Minibinder design against the Edwardsiella kappa-fimbriae regulatory protein

The site on the Edwardsiella kappa-fimbriae regulatory protein posed a mixed chemical problem: a binder had to cover nonpolar helical surfaces while accommodating charged side chains and the exposed backbone of a loop. All structures and binding effects here came from computation, not experiment.

Target sequence: MDKRIPLRSGISHFTAATRKKGRLCSGDLSENQFWLLVEISPISSEKIIDAMWEYLILGHTRKEICERIGVSNGYLSTSLGRLSYIHHIVSCLAGYYKT

Starting 92-residue binder: MSKEEKKLLKRYKKLHKRFKRAAESDMELVEKYADELDEKQEAFMGIGAIKILIAGNFIEARESNDPKKIKELFDKAEKLLEKLEERIKEVA

Backbone model:
């Protein structure tokens, strides 16, 4: 879901942010970035937010998280994709201010 | 909690719920128009910018202890939310 700076190239850049290639991984976000992205996003379930935190911040595997928290892998995957899109939008906007 | 603080909390819950509903609608449109995102890029970037501004007002209000400032921040967030909802309709 990531689109980088510079902002625009045809289908490959913006569209790539909505696909797995642009997905966030552990180590990509600081704790503060995570909470800001969640605030901007539609995501509000405490359970899924905790799952994404464990994956992106703590570096736990999807299997560990799904078994312990009880969220489906599909739900976690969709939610991570949504967060990755928001991250991409923020990254694109930030480029306009960094030159 | 004072009566004024309860009133502000109730307002926040309503505005926040309305914001999250709009954010869901935005994401659904992004997914619907996935093959047209480059053609609609300016529209979706504009929506994203408004969401960031609204989130900023909510964050600042959460950190404030001044009821007058909190009300002012909620007034700004509400105007931005109306604009957000209108822009989402324009894309739909």
């Amino acid at each position: 879901m990531d689109k980088r700076i510079p902002l625009r190239s045809g289908i490959s850049h913006f569209t790539a942010a909505t696909r797995k290639k642009g997905r966030l991984c552990s180590g990509d976000l600081s704790e503060n970035q995570f909470w800001l992205l969640v605030e901007i996003s539609p995501i509000s379930s405490e359970k899924i937010i905790d799952a994404m935190w464990e994956y992106l911040i703590l570096g736990h595997t999807r299997k560990e998280i799904c078994e312990r928290i009880g969220v489906s892998n599909g739900y976690l995957s969709t939610s991570l994709g949504r967060l990755s899109y928001i991250h991409h939008i923020v990254s694109c906007l930030a480029g306009y201010y960094k030159t | 909690m004072s009566k004024e603080e309860k009133k502000l909390l109730k307002r926040y819950k309503k505005l926040h719920k309305r914001f999250k509903r709009a954010a869901e609608s935005d994401m659904e449109l992004v997914e619907k128009y996935a093959d047209e995102l480059d053609e609609k890029q300016e529209a979706f970037m504009g929506i994203g910018a408004i969401k960031i501004l609204i989130a900023g007002n909510f964050i600042e209000a959460r950190e404030s202890n001044d009821p007058k400032k909190i009300k002012e921040l909620f007034d700004k967030a509400e105007k931005l939310l109306e604009k957000l909802e209108e822009r989402i309709k324009e894309v739909a």

On the binder's first helix, Lys20 hydrogen-bonded to the target backbone around Pro42, while Glu24 and Glu31 paired with target Arg82. The second helix lay across the target's nonpolar surface. Each variant was built on the incumbent, the best design so far, and all edits were to the binder.

Glu39→Gly removed a second-helix side chain with no lasting target contact. Set against the incumbent, the variant was indistinguishable in predicted binding and was not kept. Glycine also found no partner.

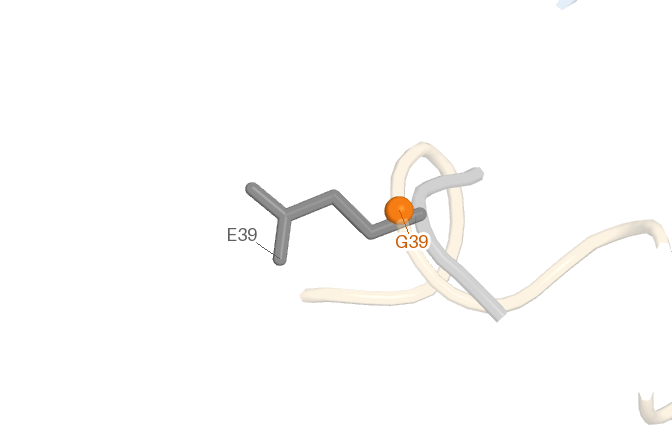
Binder Glu39→Gly, with no target residue near enough to draw; close-ups show old side chains gray, new ones orange and target residues blue. Throughout, dashed lines are the polar contacts of just the one model drawn; the description keeps to bonds found in a majority of the models.

Ala34→Gln/Met45→Leu changed a loop alanine that grazed target Thr15 and a second-helix methionine resting on target Ile89, Cys92 and Leu93. The edits tightened modelled binding and were kept. Leu45 met target Ile11, Phe14, Ile89 and Leu93, while Gln34 only brushed the surface. Branched leucine may have fitted this nonpolar patch better, though neither edit was tested alone.

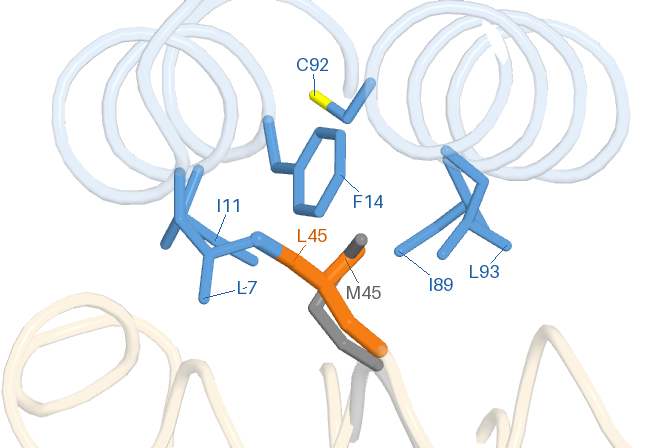
Met45→Leu with target Ile11, Phe14, Ile89, Cys92 and Leu93.

Lys7→Glu/Gly48→Ala replaced a first-helix lysine outside the interface and a second-helix glycine that skimmed target Ile89 and Leu93. Predicted affinity rose greatly, making this the incumbent. Ala48 settled against target Ile89, binder Asp38 gained hydrogen bonds to target Thr15, and Glu7 remained unengaged. The added methyl plausibly filled a gap and steadied the helix, although Glu7 may have contributed indirectly.

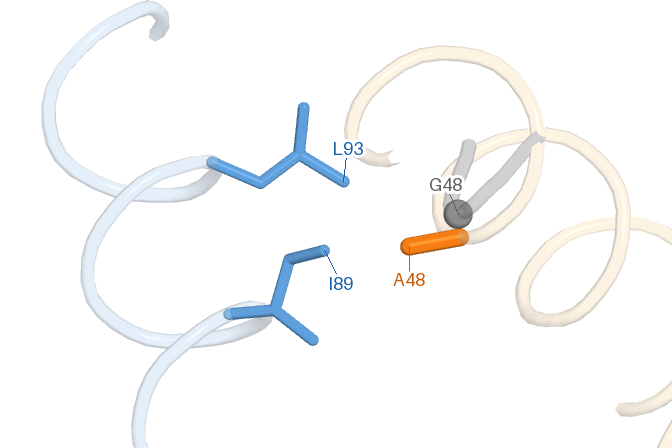
Gly48→Ala with target Ile89 and Leu93.

Glu24→Asn/Val30→Ile altered the first helix, where glutamate touched target Pro42 and paired with Arg82, and valine lay against target Tyr85. The prediction was a severe impairment. The complex could not be modelled reliably, so the missing charge and crowding by isoleucine remained conjectures.

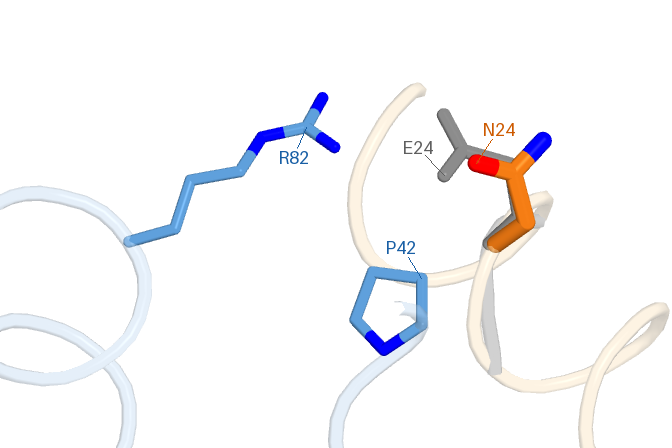
Glu24→Asn with target Pro42 and Arg82.

Ala23→Ser/Leu45→Arg changed a first-helix alanine against target Pro42 and the leucine that by then covered target Ile89, Cys92, Leu93 and Tyr96. The binder was predicted to be far less sticky. Ser23 added a hydrogen bond to the backbone of target Ile40, but Arg45 retained only Ile89. Putting a charge on the nonpolar patch was the likelier cause.

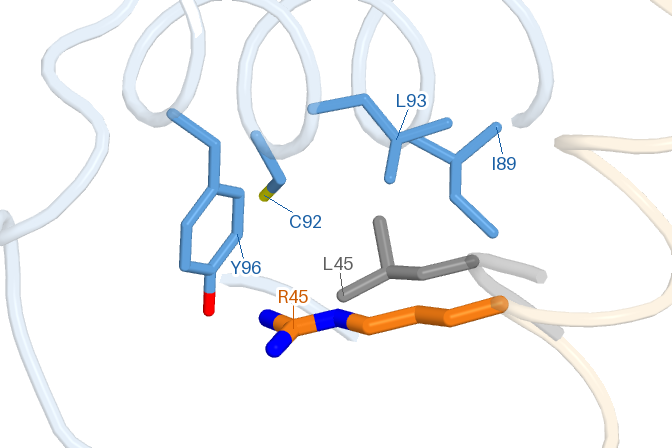
Leu45→Arg with target Ile89, Cys92, Leu93 and Tyr96.

Glu28→Asp shortened a first-helix side chain that had no regular target partner. The modelled complex seemed more loosely bound. Asp28 formed a salt bridge with target Arg82, while the backbone of binder Asp38 lost its hydrogen bond to target Thr15. These contacts did not clearly explain the decline, but an extra ion pair evidently guaranteed nothing.

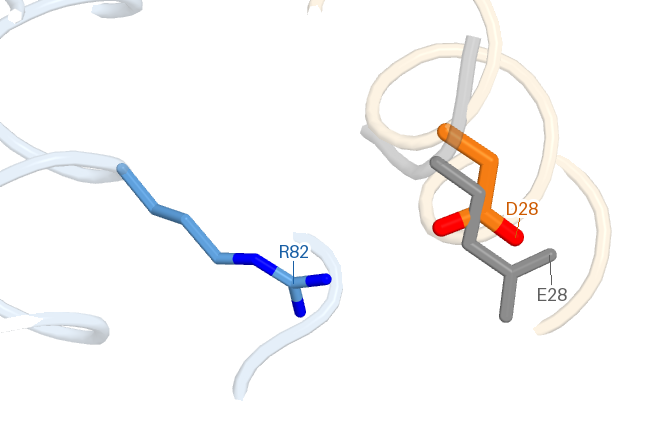
Glu28→Asp with target Arg82.

Lys20→Arg/Leu37→His replaced the lysine bonded to the backbone of target Val38, Glu39, Ser41 and Ile43, and a second-helix leucine against target Phe14 and Thr18. Compared with the incumbent, computed binding was far inferior, and no dependable arrangement emerged. Arginine's broad tip may have misfitted carbonyls that suited a compact ammonium group, or histidine may have been too polar for the leucine's place.

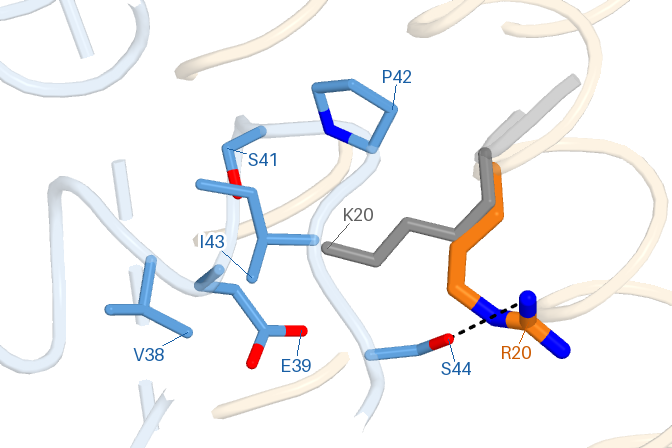
Lys20→Arg with target Val38, Glu39, Ser41, Pro42 and Ile43.

Gln34→Lys/Arg62→Glu changed the loop residue lightly touching target Thr15 and Arg19, and the second-helix arginine paired with target Glu39. Built into the incumbent, the edits greatly loosened predicted binding. The binder's placement was uncertain, but both could have brought like charges together.

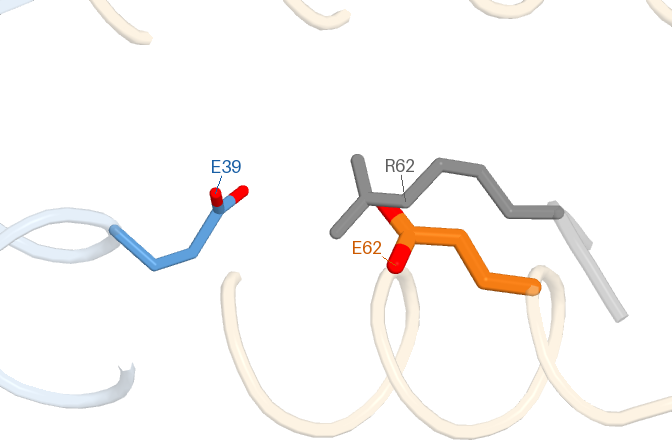
Arg62→Glu with target Glu39.

Gln41→Asn/Ala48→Asn altered second-helix residues lying against target Phe14 and Ile89, respectively. Predicted affinity was about level, and the incumbent stayed. Asn41 only grazed target Ile89, Asn48 still leaned on it, and binder Ile52 reached target Val90, perhaps offsetting contacts lost at target Thr15 and Thr18. Position 48 apparently had room for more than a methyl.

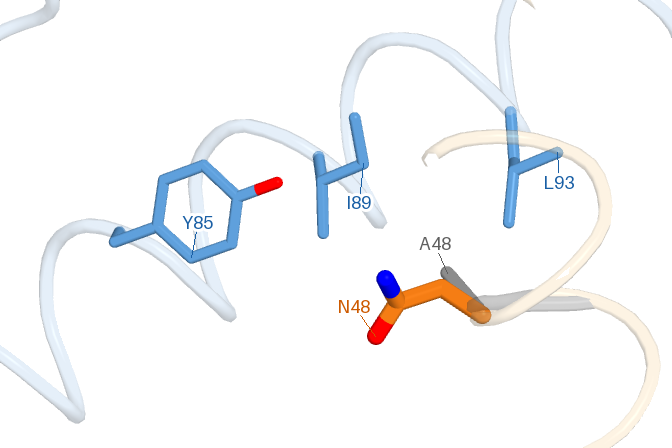
Ala48→Asn with target Tyr85, Ile89 and Leu93, the old binder overlaid on the new pose.

Glu31→Phe/Lys51→Ser replaced a salt-bridge partner of target Arg82 and a second-helix lysine that lay along target Ile40 and bonded to its backbone. A large impairment was predicted. No trustworthy complex was obtained, and losing either polar anchor could have been responsible.

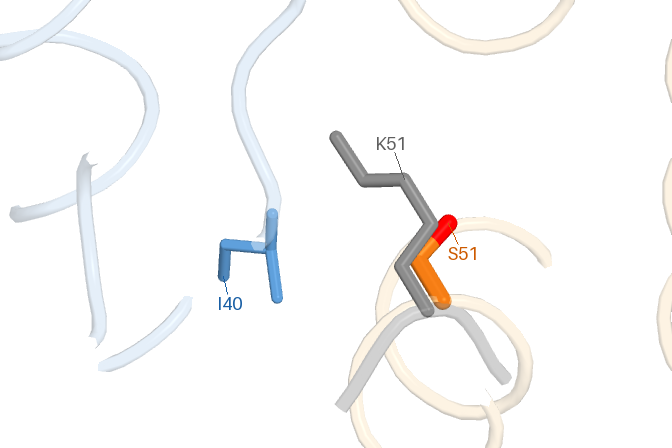
Lys51→Ser with target Ile40.

Leu37→Arg/Arg62→Asp changed the leucine on target Phe14 and Thr18 and the arginine paired with target Glu39. In the model, the binder held the target far less well. Arg37 lay against target Tyr85 instead, Asp62 had no partner, and binder Asp38 lost hydrogen bonds to target Thr15. Both the displaced packing and the broken salt bridge may have mattered.

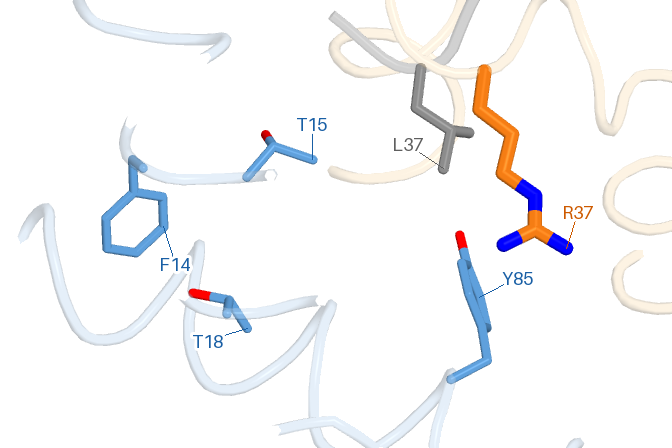
Leu37→Arg with target Phe14, Thr15, Thr18 and Tyr85.

Phe58→Val/Arg62→His altered two second-helix residues near target Glu39, which the phenylalanine brushed and the arginine paired with. The computed complex seemed much more loosely bound. Neither new residue engaged the target, and binder Lys51 lost its packing against target Ile40. Histidine, shorter and mostly neutral, probably could not sustain the ion pair, though valine's share was unresolved.

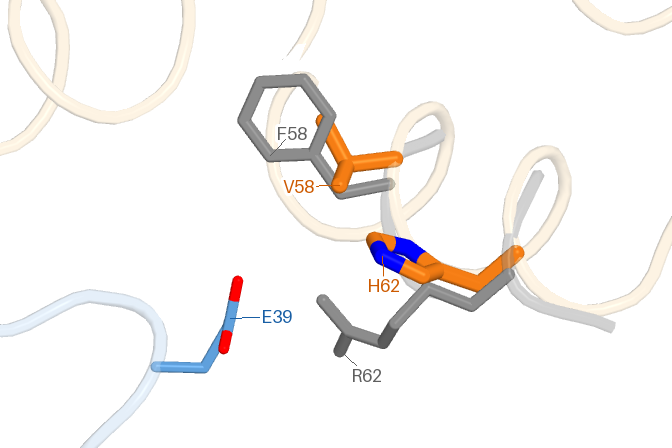
Phe58→Val/Arg62→His with target Glu39.

Gln41→Phe replaced the glutamine resting on target Phe14. Set against the incumbent, the variant was superior in predicted binding and succeeded it. Phe41 contacted target Ile11, Phe14 and Cys92, while binder Leu37 and Asp38 gained hydrogen bonds to target Thr15 and Phe14, respectively. The aromatic ring likely covered this nonpolar surface better than an amide had.

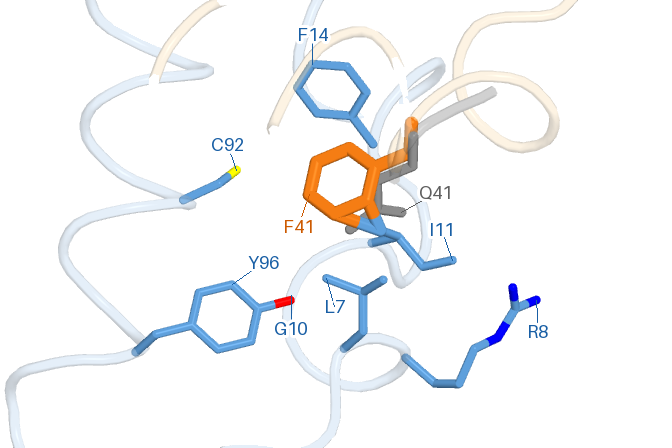
Gln41→Phe with target Ile11, Phe14, Cys92 and Tyr96.

Phe74→Leu/Lys76→Asn changed two third-helix residues outside the interface. The edits roughly preserved modelled binding and were not adopted. Neither new residue engaged the target, and a hydrogen bond from binder His16 to target Glu39 appeared without evident benefit.

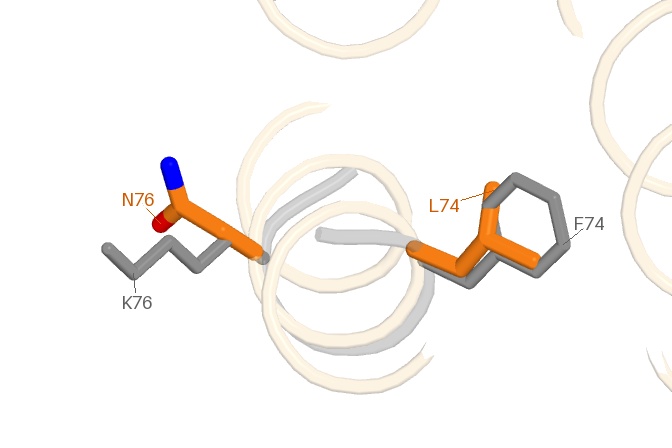
Phe74→Leu/Lys76→Asn, with no target residue near enough to draw.

Phe41→Met/Lys51→Asn replaced the ring spanning target Ile11, Phe14 and Cys92, and the lysine holding target Ile40. Predicted affinity fell steeply. Met41 kept only target Phe14, Asn51 scarcely reached target Ile40, and several contacts with target Thr15 disappeared. Weakening two separate parts of the interface plausibly compounded the cost.

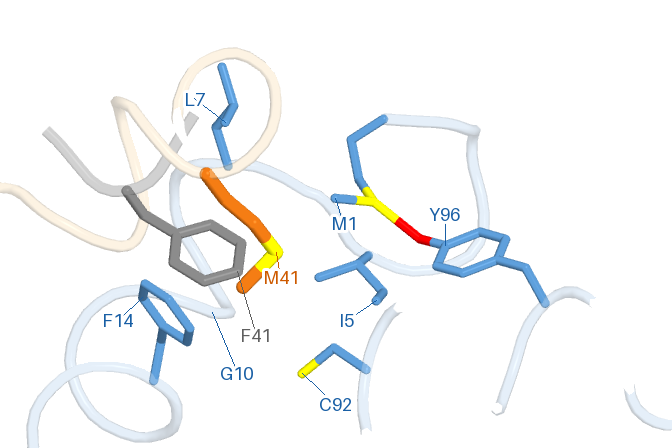
Phe41→Met with target Leu7, Phe14, Cys92 and Tyr96.

Phe74→Leu was tried alone, again changing a residue without a target partner. The prediction was a probable wash, and the incumbent stayed. Leu74 remained outside the interface, which likely explained the tolerance.

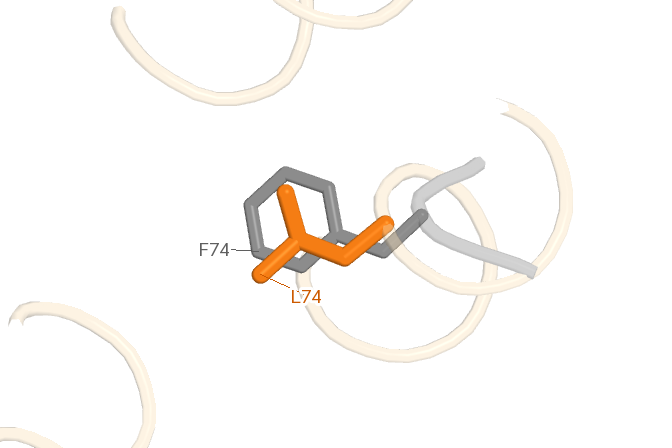
Phe74→Leu, with no target residue within drawing range.

Ile59→Leu/Phe74→Leu added an edit at a second-helix isoleucine that had touched target Glu39 at the start but no longer did so steadily. The binder was predicted to be about as sticky as before, and the edits were dropped. Neither leucine held a target contact, consistent with peripheral positions.

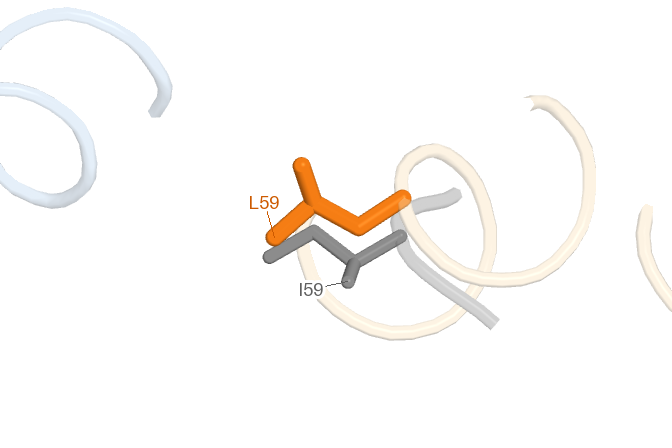
Ile59→Leu, with no target residue near enough to draw.

The best design overall carried Lys7→Glu/Ala34→Gln/Gln41→Phe/Met45→Leu/Gly48→Ala. Its interface was modelled with confidence, and its predicted binding far exceeded that of the start.

Final sequence: MSKEEKELLKRYKKLHKRFKRAAESDMELVEKYQDELDEKFEAFLGIAAIKILIAGNFIEARESNDPKKIKELFDKAEKLLEKLEERIKEVA

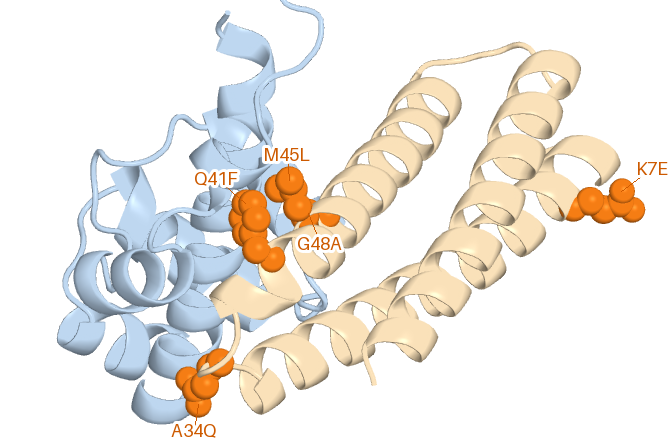
The final complex, with the target pale blue, the binder pale orange and side chains differing from the start as orange spheres.

The predictions favored a nonpolar face on the binder's second helix: leucine at 37 against target Phe14 and Thr18, an aromatic ring at 41 among target Ile11, Phe14 and Cys92, leucine at 45 against target Cys92, Leu93 and Tyr96, and a small side chain at 48 on target Ile89. Of these, only Phe41 was supported by an isolated edit.

They also favored retaining the binder's polar anchors: Lys20 and Lys51 for the target backbone from Val38 to Ile43, Glu24 and Glu31 for target Arg82, and Arg62 for target Glu39. Every variant that replaced one fared far worse in computed binding, although each carried a second edit. The changes to avoid were those replacements, arginine at 37 or 45, histidine at 37 and aspartate at 28. Edits at binder positions 39, 59, 74 and 76 were tolerated but offered no predicted gain.